Scientist: The starting design is an antibody Fv against a bacterial HicB-like antitoxin domain protein.

The target sequence is: MKKTIKELQFKVIIEQDEDGWYVASVPELEGCYTQGKTVEQVRERIKEVIRLVLETDKTAIKAKLQHPISTPNFLGIEDISIQYA

The starting Fv is: VH: QVQLVESGGGVVRPGRSLRLSCAASGFAFRRYRMNWVRQAPGKGLEWVAYIGQFGDAKYYRDSVKGRFTISRDDSKNTLYLQMNSLRTEDTAVYYCARVNGVVYGGIHPVFRMDVWGLGTTVTVSS VL: DIVMTQSPLSLSVTPGEPASISCRSSQSLLNSKGLNKLDWYLQKPGHSPQLLIYLASNRFSGVPDRFSGSGSGTEYTLKISRVEAEDVGVYYCMQSTKRPFTFGQGTKLEIK

Modelled complex:
Amino acid sequence: MKKTIKELQFKVIIEQDEDGWYVASVPELEGCYTQGKTVEQVRERIKEVIRLVLETDKTAIKAKLQHPISTPNFLGIEDISIQYA
Amino acid sequence: QVQLVESGGGVVRPGRSLRLSCAASGFAFRRYRMNWVRQAPGKGLEWVAYIGQFGDAKYYRDSVKGRFTISRDDSKNTLYLQMNSLRTEDTAVYYCARVNGVVYGGIHPVFRMDVWGLGTTVTVSS
Amino acid sequence: DIVMTQSPLSLSVTPGEPASISCRSSQSLLNSKGLNKLDWYLQKPGHSPQLLIYLASNRFSGVPDRFSGSGSGTEYTLKISRVEAEDVGVYYCMQSTKRPFTFGQGTKLEIK
């Protein structure tokens, strides 16, 4: 007998800090943050932290289960420079 | 109950070593980054060290770098501070603190310390 | 290192009256994301510190609404609208914009 498994999708922001660590954060989840030495490492680590947050915040998991899959969106994030004097 | 309890403080002579422990209970310890913060007698608070959730991201104040080592054992819900080559200026109450920061929009995580331990006293004297 | 300077260092207040504590930083604490990485802690006599305010103005859970924080850049203020006996202790500001993270010297609040 197969269990039904729900897929939950979160947007994750990955940036590199001044020490060379990759930092991952999840805007939907308060305090959901980690770091890693490589992009691959931080991707795996943030999945573990997301699970821990959902296990400890029943309001967050309840809300996410109502909208478990985001509609497909391309999201671009850029560093934009302006000149100011 | 969310709780942090430090132990391992004591009275030692300069040049000796101590290991502090911080036992966590009532929360998912491995979810959180951790700090050590100290307070010399009659003085203010001083940040000492930080450790990330996976134990490899570590930062120290300059005055303890090379002498102190922060570590964690998530299977025991315990944070450690190994203090070698102790000096009289290391005399303080040592607190462990849970870091629960908002990281929204930031490469620079907020190190708000929302749970603090009871403290353990380290005295370094001749 | 970012130096955090508090004033006054000691404050004696009649119960029910307001109190105001200032914290000044040697460099701006405002990061590129518009966050003021300044927190306020209270250490009651004989106790460990406790978080009051984070990111300059956000009250931590369970902190009474008589506590408020404000400020930006290099100037920050903690206000207590009506001081109560339980508010006695030492108040610290702390910056987390740049390592090493640094605290102010503390402001001791006493009841007259």
């Amino acid at each position: 007998m197969k269990k039904t498994i729900k897929e939950l999708q979160f947007k994750v922001i990955i940036e590199q800090d001044e020490d060379g660590w990759y930092v991952a954060s999840v805007p939907e989840l308060e305090g959901c943050y980690t770091q890693g030495k490589t992009v691959e490492q931080v991707r795996e680590r943030i999945k573990e932290v997301i699970r821990l947050v959902l296990e400890t915040d029943k309001t967050a998991i309840k809300a996410k289960l109502q909208h478990p899959i985001s509609t497909p969106n391309f999201l671009g994030i850029e560093d934009i420079s302006i000149q100011y004097a | 109950q969310v709780q942090l309890v430090e132990s391992g403080g004591g009275v030692v002579r300069p040049g000796r070593s101590l290991r502090l422990s911080c036992a966590a209970s009532g929360f998912a310890f491995r979810r959180y980054r951790m700090n050590w913060v100290r307070q010399a007698p009659g003085k203010g608070l001083e940040w000492v060290a930080y450790i990330g959730q996976f134990g490899d991201a570590k930062y120290y104040r300059d005055s303890v770098k090379g002498r102190f080592t922060i570590s964690r054992d998530d299977s025991k819900n315990t944070l450690y501070l190994q203090m070698n080559s102790l000096r009289t200026e290391d005399t303080a109450v040592y607190y462990c603190a849970r870091v629960n920061g908002v990281v929204y929009g930031g490469i620079h995580p907020v190190f708000r310390m929302d749970v603090w331990g009871l403290g353990t006293t380290v005295t370094v004297s001749s | 290192d970012i130096v955090m300077t508090q004033s006054p260092l000691s404050l004696s207040v009649t119960p029910g009256e307001p109190a105001s504590i200032s914290c000044r930083s040697s460099q701006s604490l405002l990061n590129s994301k518009g966050l003021n990485k300044l927190d306020w802690y209270l250490q009651k006599p004989g106790h460990s510190p406790q978080l009051l305010i984070y990111l300059a103005s956000n009250r931590f859970s369970g902190v009474p609404d008589r506590f408020s924080g404000s400020g930006s850049g290099t100037e920050y203020t903690l206000k207590i609208s009506r001081v109560e006996a339980e508010d006695v202790g030492v108040y610290y500001c702390m910056q987390s914009t740049k390592r090493p993270f640094t605290f102010g010297q503390g402001t001791k609040l006493e009841i007259k």

How does it sit?

Colleague: Every structure and binding effect we discuss is computed, not measured. Numbering runs sequentially along each chain, and I call antibody residues heavy or light.

In CDR-H1, heavy R30 and R31 lie against the target helix carrying E48 and L52. CDR-H2 meets target W21, Q35 and R45, while CDR-H3 lies across the strands at target S25 and Y33. Light K33 and R99 form salt bridges with target E15 and D19, respectively.

Scientist: Heavy G101 and V102, in CDR-H3, only graze target G31 and E30. Is predicted binding tighter or looser after heavy G101E and V102I?

Colleague: Neither, really, so the starting design remains the incumbent, our best so far. The variant has no reliable pose, so I can't say where the new side chains go.

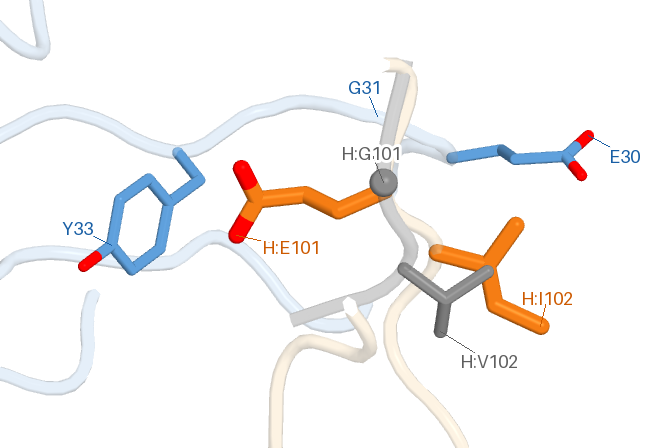
Heavy G101E and V102I near target E30, G31 and Y33, with old side chains gray, new ones orange and target residues blue. Dashes in these pictures mark polar contacts in a single prediction; a bond that most other predictions lack is treated as absent in the text.

Scientist: In the same loop, heavy Y104 rests on target P27, and heavy R112 pairs with target E30. Do Y104W and R112L make this a weaker predicted binder?

Colleague: No, computed binding is about unchanged, and the incumbent stays. Neither new residue keeps a steady contact. The pose shifts and heavy R30 gains a salt bridge with target E55, which may help offset the losses.

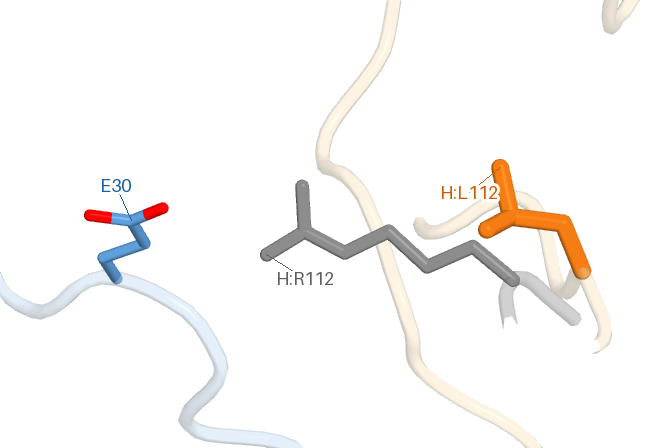
Heavy R112L beside target E30.

Scientist: In CDR-H2, heavy A57 sits against target W21 and Q35, and heavy Y59 hydrogen-bonds to that glutamine. Suppose I say A57D with Y59I would impair predicted recognition. True?

Colleague: True, it would be impaired, so both are dropped. No dependable pose emerges. Isoleucine cannot make the tyrosine's hydrogen bond, and a charge beside tryptophan may be costly, but either swap could be responsible.

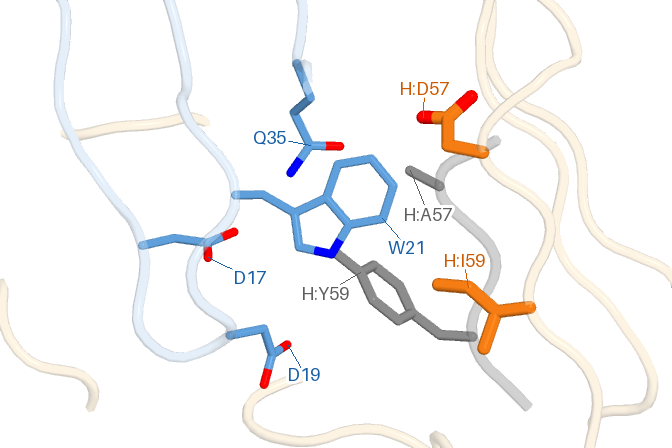
Heavy A57D and Y59I with target D17, D19, W21 and Q35.

Scientist: Heavy V102 skims target E30, and heavy P109, also in CDR-H3, leans on target Y33. Is binding lost with V102T and P109I?

Colleague: No, it's predicted to be preserved, leaving the incumbent in place. Each new side chain does much what the old one does. Heavy R112 loses its salt bridge to target E30, with no evident net cost.

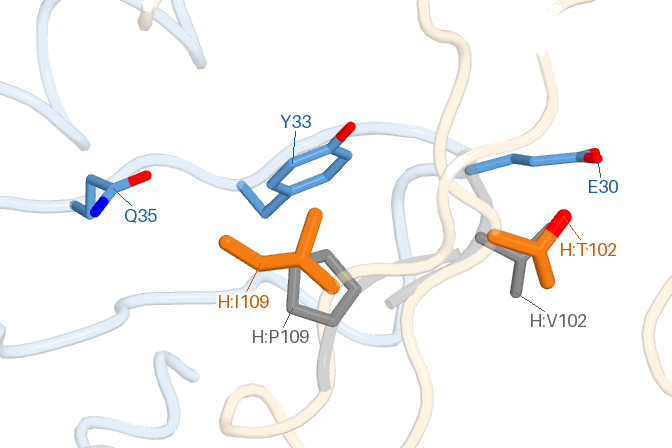
Heavy P109I and V102T with target E30, Y33 and Q35.

Scientist: Heavy R31 lies on target L52 and V53 and hydrogen-bonds to target T56, while heavy G101 brushes target G31. True or false: with R31K and G101Q, modelled binding is less tight than the incumbent's.

Colleague: True, it's less tight, and neither is kept. The pose is uncertain, so contacts can't explain the decline.

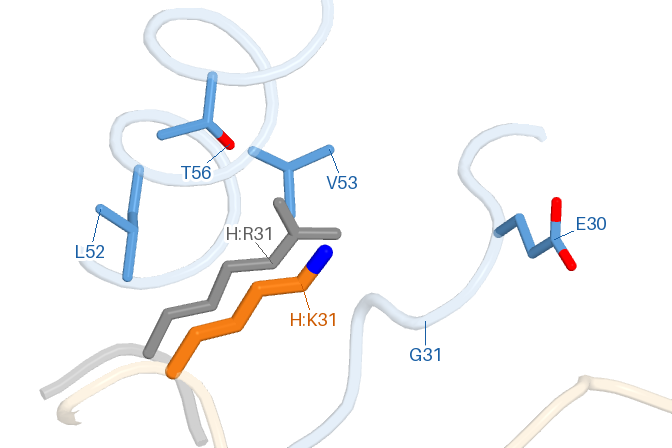
Heavy R31K with target E30, G31, L52, V53 and T56.

Scientist: This round pairs heavy F54M with G101E. The phenylalanine, in CDR-H2, presses on target R45 and E48, and the glycine hardly reaches target G31. Tighter or looser?

Colleague: Looser, by prediction, so the incumbent holds. There's no trustworthy pose. Since G101E also appears in a neutral round, I suspect the loss of the flat ring against the helix.

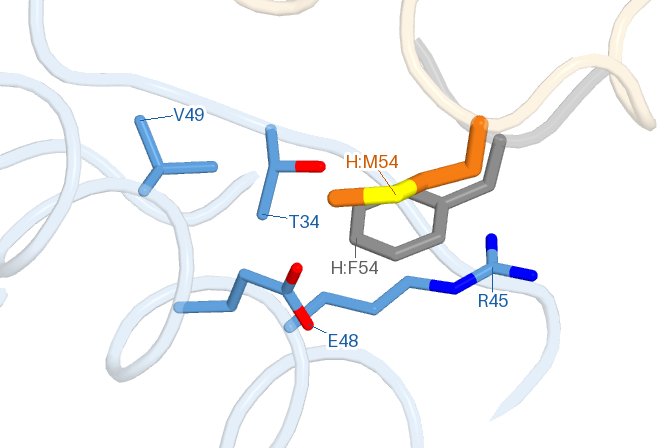
Heavy F54M with target T34, R45, E48 and V49.

Scientist: Take heavy R31 again, on the target helix, and heavy P109, on target Y33. Do R31L and P109Y make a weaker binder?

Colleague: No, expected binding is about the same, and the incumbent stays. Leucine keeps the nonpolar contact with target L52 and V53 but cannot hydrogen-bond to T56. In a shifted pose, tyrosine covers target V23 and Y33, and heavy R112 loses its salt bridge. Gains and losses may cancel.

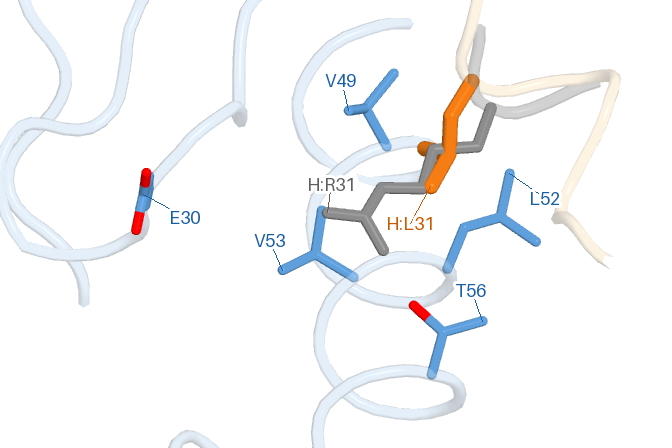
Heavy R31L with target E30, V49, L52, V53 and T56.

Scientist: Now heavy F54Y and P109I, where the old ring meets target R45 and E48 and the proline meets target Y33. They would impair recognition. True?

Colleague: Not true; predicted recognition improves, and this becomes the incumbent. Tyrosine stays on target R45 and hydrogen-bonds to E48. The pose shifts, with isoleucine spanning target V23, S25 and Y33 and its backbone bonding to target E15. A hydroxyl plausibly suits the charged helix, and a branched hydrocarbon the strand face. P109I is neutral alongside V102T, though, and neither swap is tested alone.

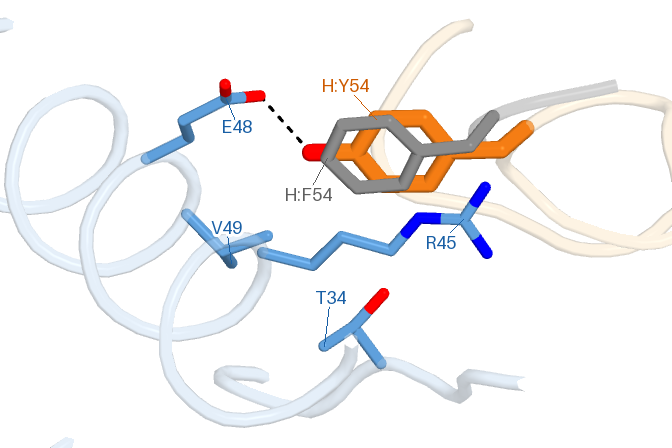
Heavy F54Y with target T34, R45, E48 and V49.

Scientist: Heavy V99, in CDR-H3, just reaches target Y33. Light R99, in CDR-L3, forms the salt bridge with target D19. Is binding lost with heavy V99A and light R99I?

Colleague: Yes, predicted binding declines sharply, and both are discarded. No pose is reliable, but isoleucine cannot pair with an acid, and alanine might leave the heavy loop less supported.

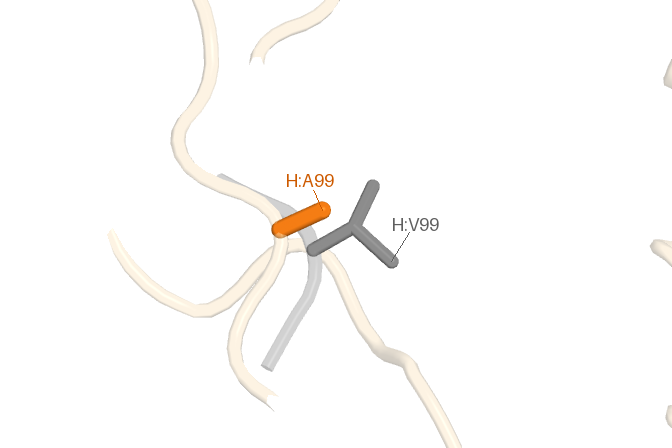
Heavy V99A, with no target residue near enough to draw.

Scientist: Heavy G52, in CDR-H2, grazes target Q35, and heavy V103 now only skims target S25 and P27. True or false: the G52F and V103P variant binds less tightly than the incumbent.

Colleague: False; it's predicted to bind more tightly, and both swaps carry forward. Phenylalanine lies against target W21 and Q35, and proline settles on target P27. Hydrogen bonds rearrange too: heavy Q53 and D56 gain bonds to target Q35, while heavy Y50 loses one. The ring may fill space that glycine leaves empty, though the proline could also contribute.

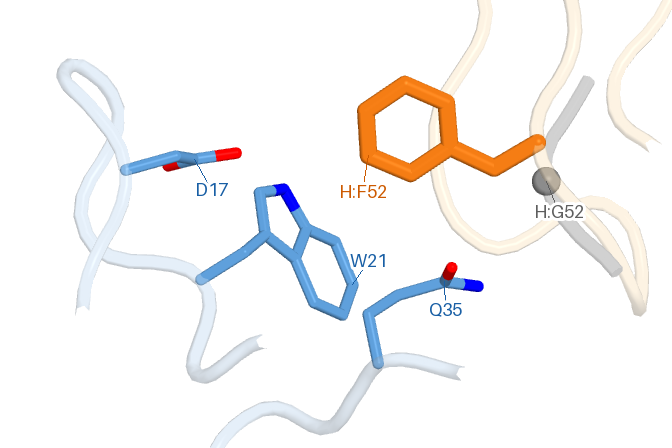
Heavy G52F with target D17, W21 and Q35.

Scientist: In this incumbent, heavy R30 rests on target L52, and the backbone of heavy G101 hydrogen-bonds to target Y33. Tighter or looser after R30I and G101S?

Colleague: Neither, really, in the prediction, so nothing carries over. Serine bonds to target S25 and touches Y33, but isoleucine almost lets go of target L52, and heavy N100 loses its bond to target Y33. It looks like an even trade.

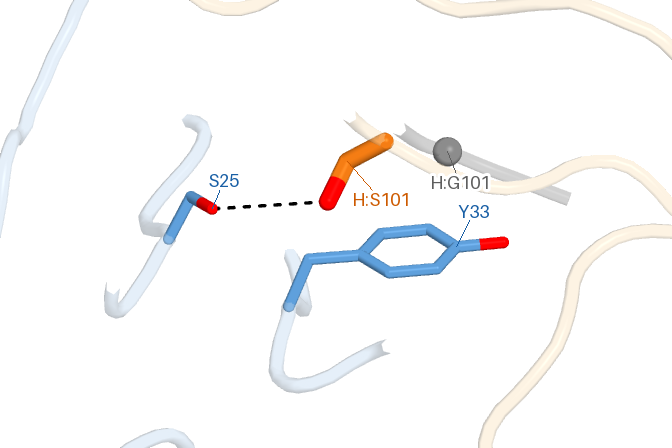
Heavy G101S with target S25 and Y33.

Scientist: Heavy F52 covers target W21 and Q35. Heavy I109 contacts target S25 and Y33, with its backbone bonded to target E15. Do F52H and I109W weaken the binder?

Colleague: Yes, it's predicted to be far weaker, and the incumbent stands. Without a credible pose I can only infer that histidine is too polar a substitute, or tryptophan too bulky. An earlier round tolerates tyrosine at heavy 109, so a ring alone needn't be the trouble.

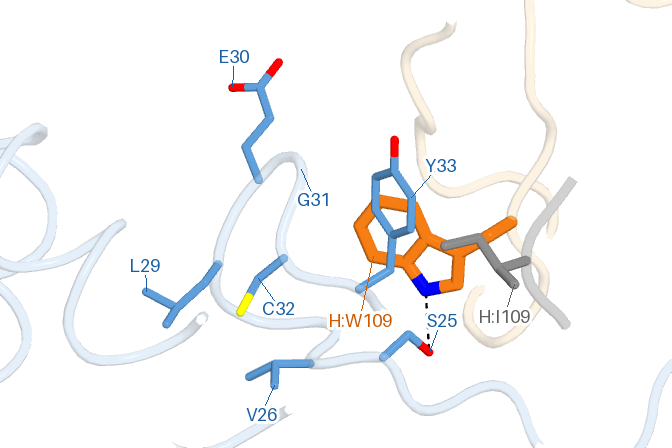
Heavy I109W with target S25, V26, L29, E30, G31, C32 and Y33.

Scientist: Heavy F52G restores glycine opposite target W21 and Q35, and heavy F111S replaces a CDR-H3 ring lying on target Y33. Together they would impair recognition. True?

Colleague: True, predicted recognition is greatly impaired, so both rings stay. The pose is unresolved. Stripping aromatic surface from two patches is a likely cause, but I can't apportion the loss.

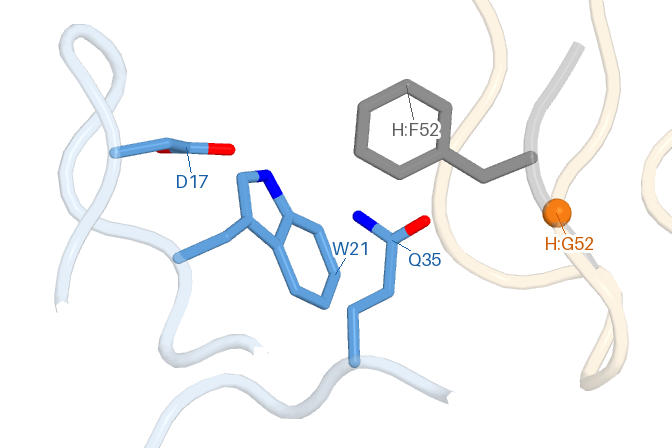
Heavy F52G with target D17, W21 and Q35.

Scientist: Heavy N100, in CDR-H3, hydrogen-bonds to target Y33, and light R99 still pairs with target D19. Is binding lost with heavy N100M and light R99Y?

Colleague: Yes, computed binding declines, and neither is adopted. Methionine lies against target E30 instead, and tyrosine scarcely reaches target D19. Losing those polar interactions probably outweighs gains elsewhere, such as heavy A28 meeting target L52.

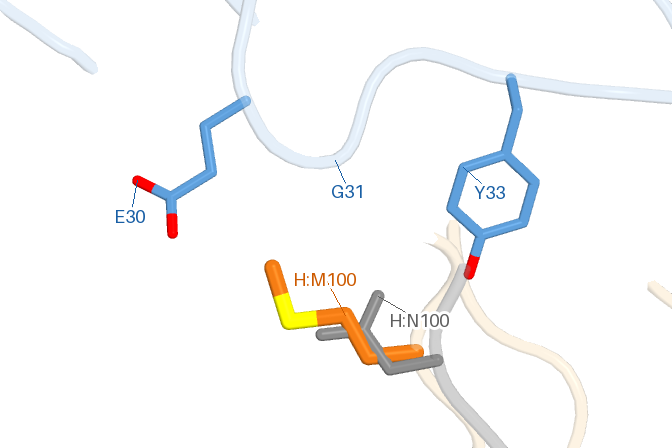
Heavy N100M with target E30, G31 and Y33.

Scientist: Heavy Y54 now just rests on target R45, and heavy G101 has its backbone bond to target Y33. True or false: the Y54L and G101L variant binds less tightly than the incumbent.

Colleague: True, far less tightly in the prediction, so it's set aside. The leucines still touch target R45 and Y33, respectively. The hydrogen bonds from heavy 100 and 101 to target Y33 disappear, but they also do in the neutral serine round. The contacts don't explain so large a drop.

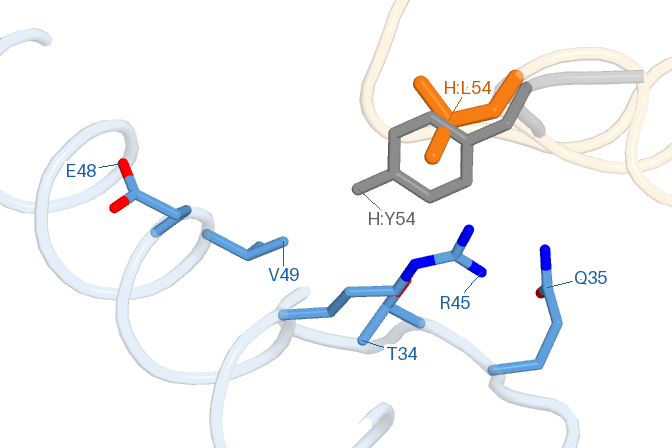
Heavy Y54L with target T34, Q35, R45, E48 and V49.

Scientist: With heavy G101 bonded to target Y33 and heavy P103 against target P27, is binding tighter or looser after G101A and P103V?

Colleague: Tighter, as modelled, making this the incumbent. Alanine nestles against target Y33, and the restored valine reaches target I13 as well as P27. Heavy Y32 gains contact with target G31 and Y33, while heavy N100 and I109 lose theirs with that tyrosine. Compact nonpolar groups may fit this face more snugly, though the two swaps can't be separated.

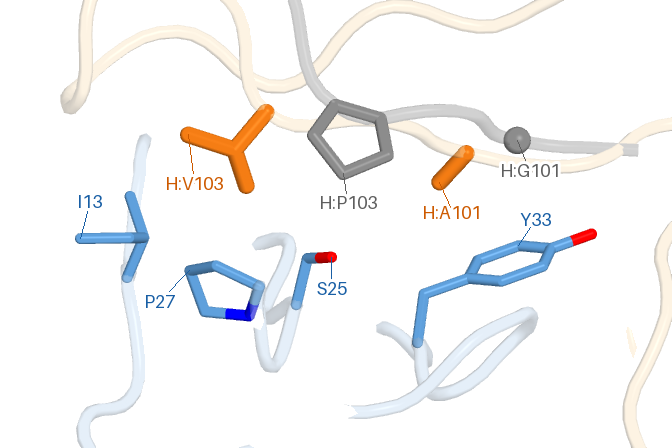
Heavy P103V and G101A with target I13, S25, P27 and Y33.

Scientist: Which design comes out best overall?

Colleague: That one, whose sequence is: VH: QVQLVESGGGVVRPGRSLRLSCAASGFAFRRYRMNWVRQAPGKGLEWVAYIFQYGDAKYYRDSVKGRFTISRDDSKNTLYLQMNSLRTEDTAVYYCARVNAVVYGGIHIVFRMDVWGLGTTVTVSS VL: DIVMTQSPLSLSVTPGEPASISCRSSQSLLNSKGLNKLDWYLQKPGHSPQLLIYLASNRFSGVPDRFSGSGSGTEYTLKISRVEAEDVGVYYCMQSTKRPFTFGQGTKLEIK

It differs from the start by heavy G52F, F54Y, G101A and P109I. Its predicted binding is far better, and its interface is modelled with confidence.

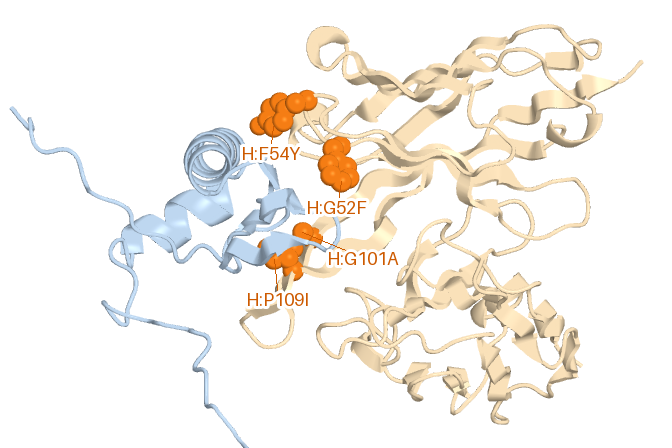
The whole final complex, with the target pale blue, the binder pale orange and side chains that differ from the start as orange spheres.

Scientist: So what does this target want from a binder?

Colleague: The predictions favor aromatic rings in CDR-H2: phenylalanine at heavy 52 against target W21 and Q35, and tyrosine at heavy 54 against target R45. Across the strands they favor nonpolar side chains, with heavy A101 and F111 on target Y33, heavy V103 on target I13 and P27, and heavy I109 over target I13 and V23 through S25.

Around that core, they favor complementary charges: heavy D56 with target R45, light K33 with target E15, and light R99 with target D19. The salt bridge from heavy R112 appears dispensable.

Because swaps come in pairs, the warnings are inferences. The predictions disfavor designs that give up light R99, remove the rings at heavy 52, 54 or 111, or put leucine at heavy 101 or tryptophan at heavy 109.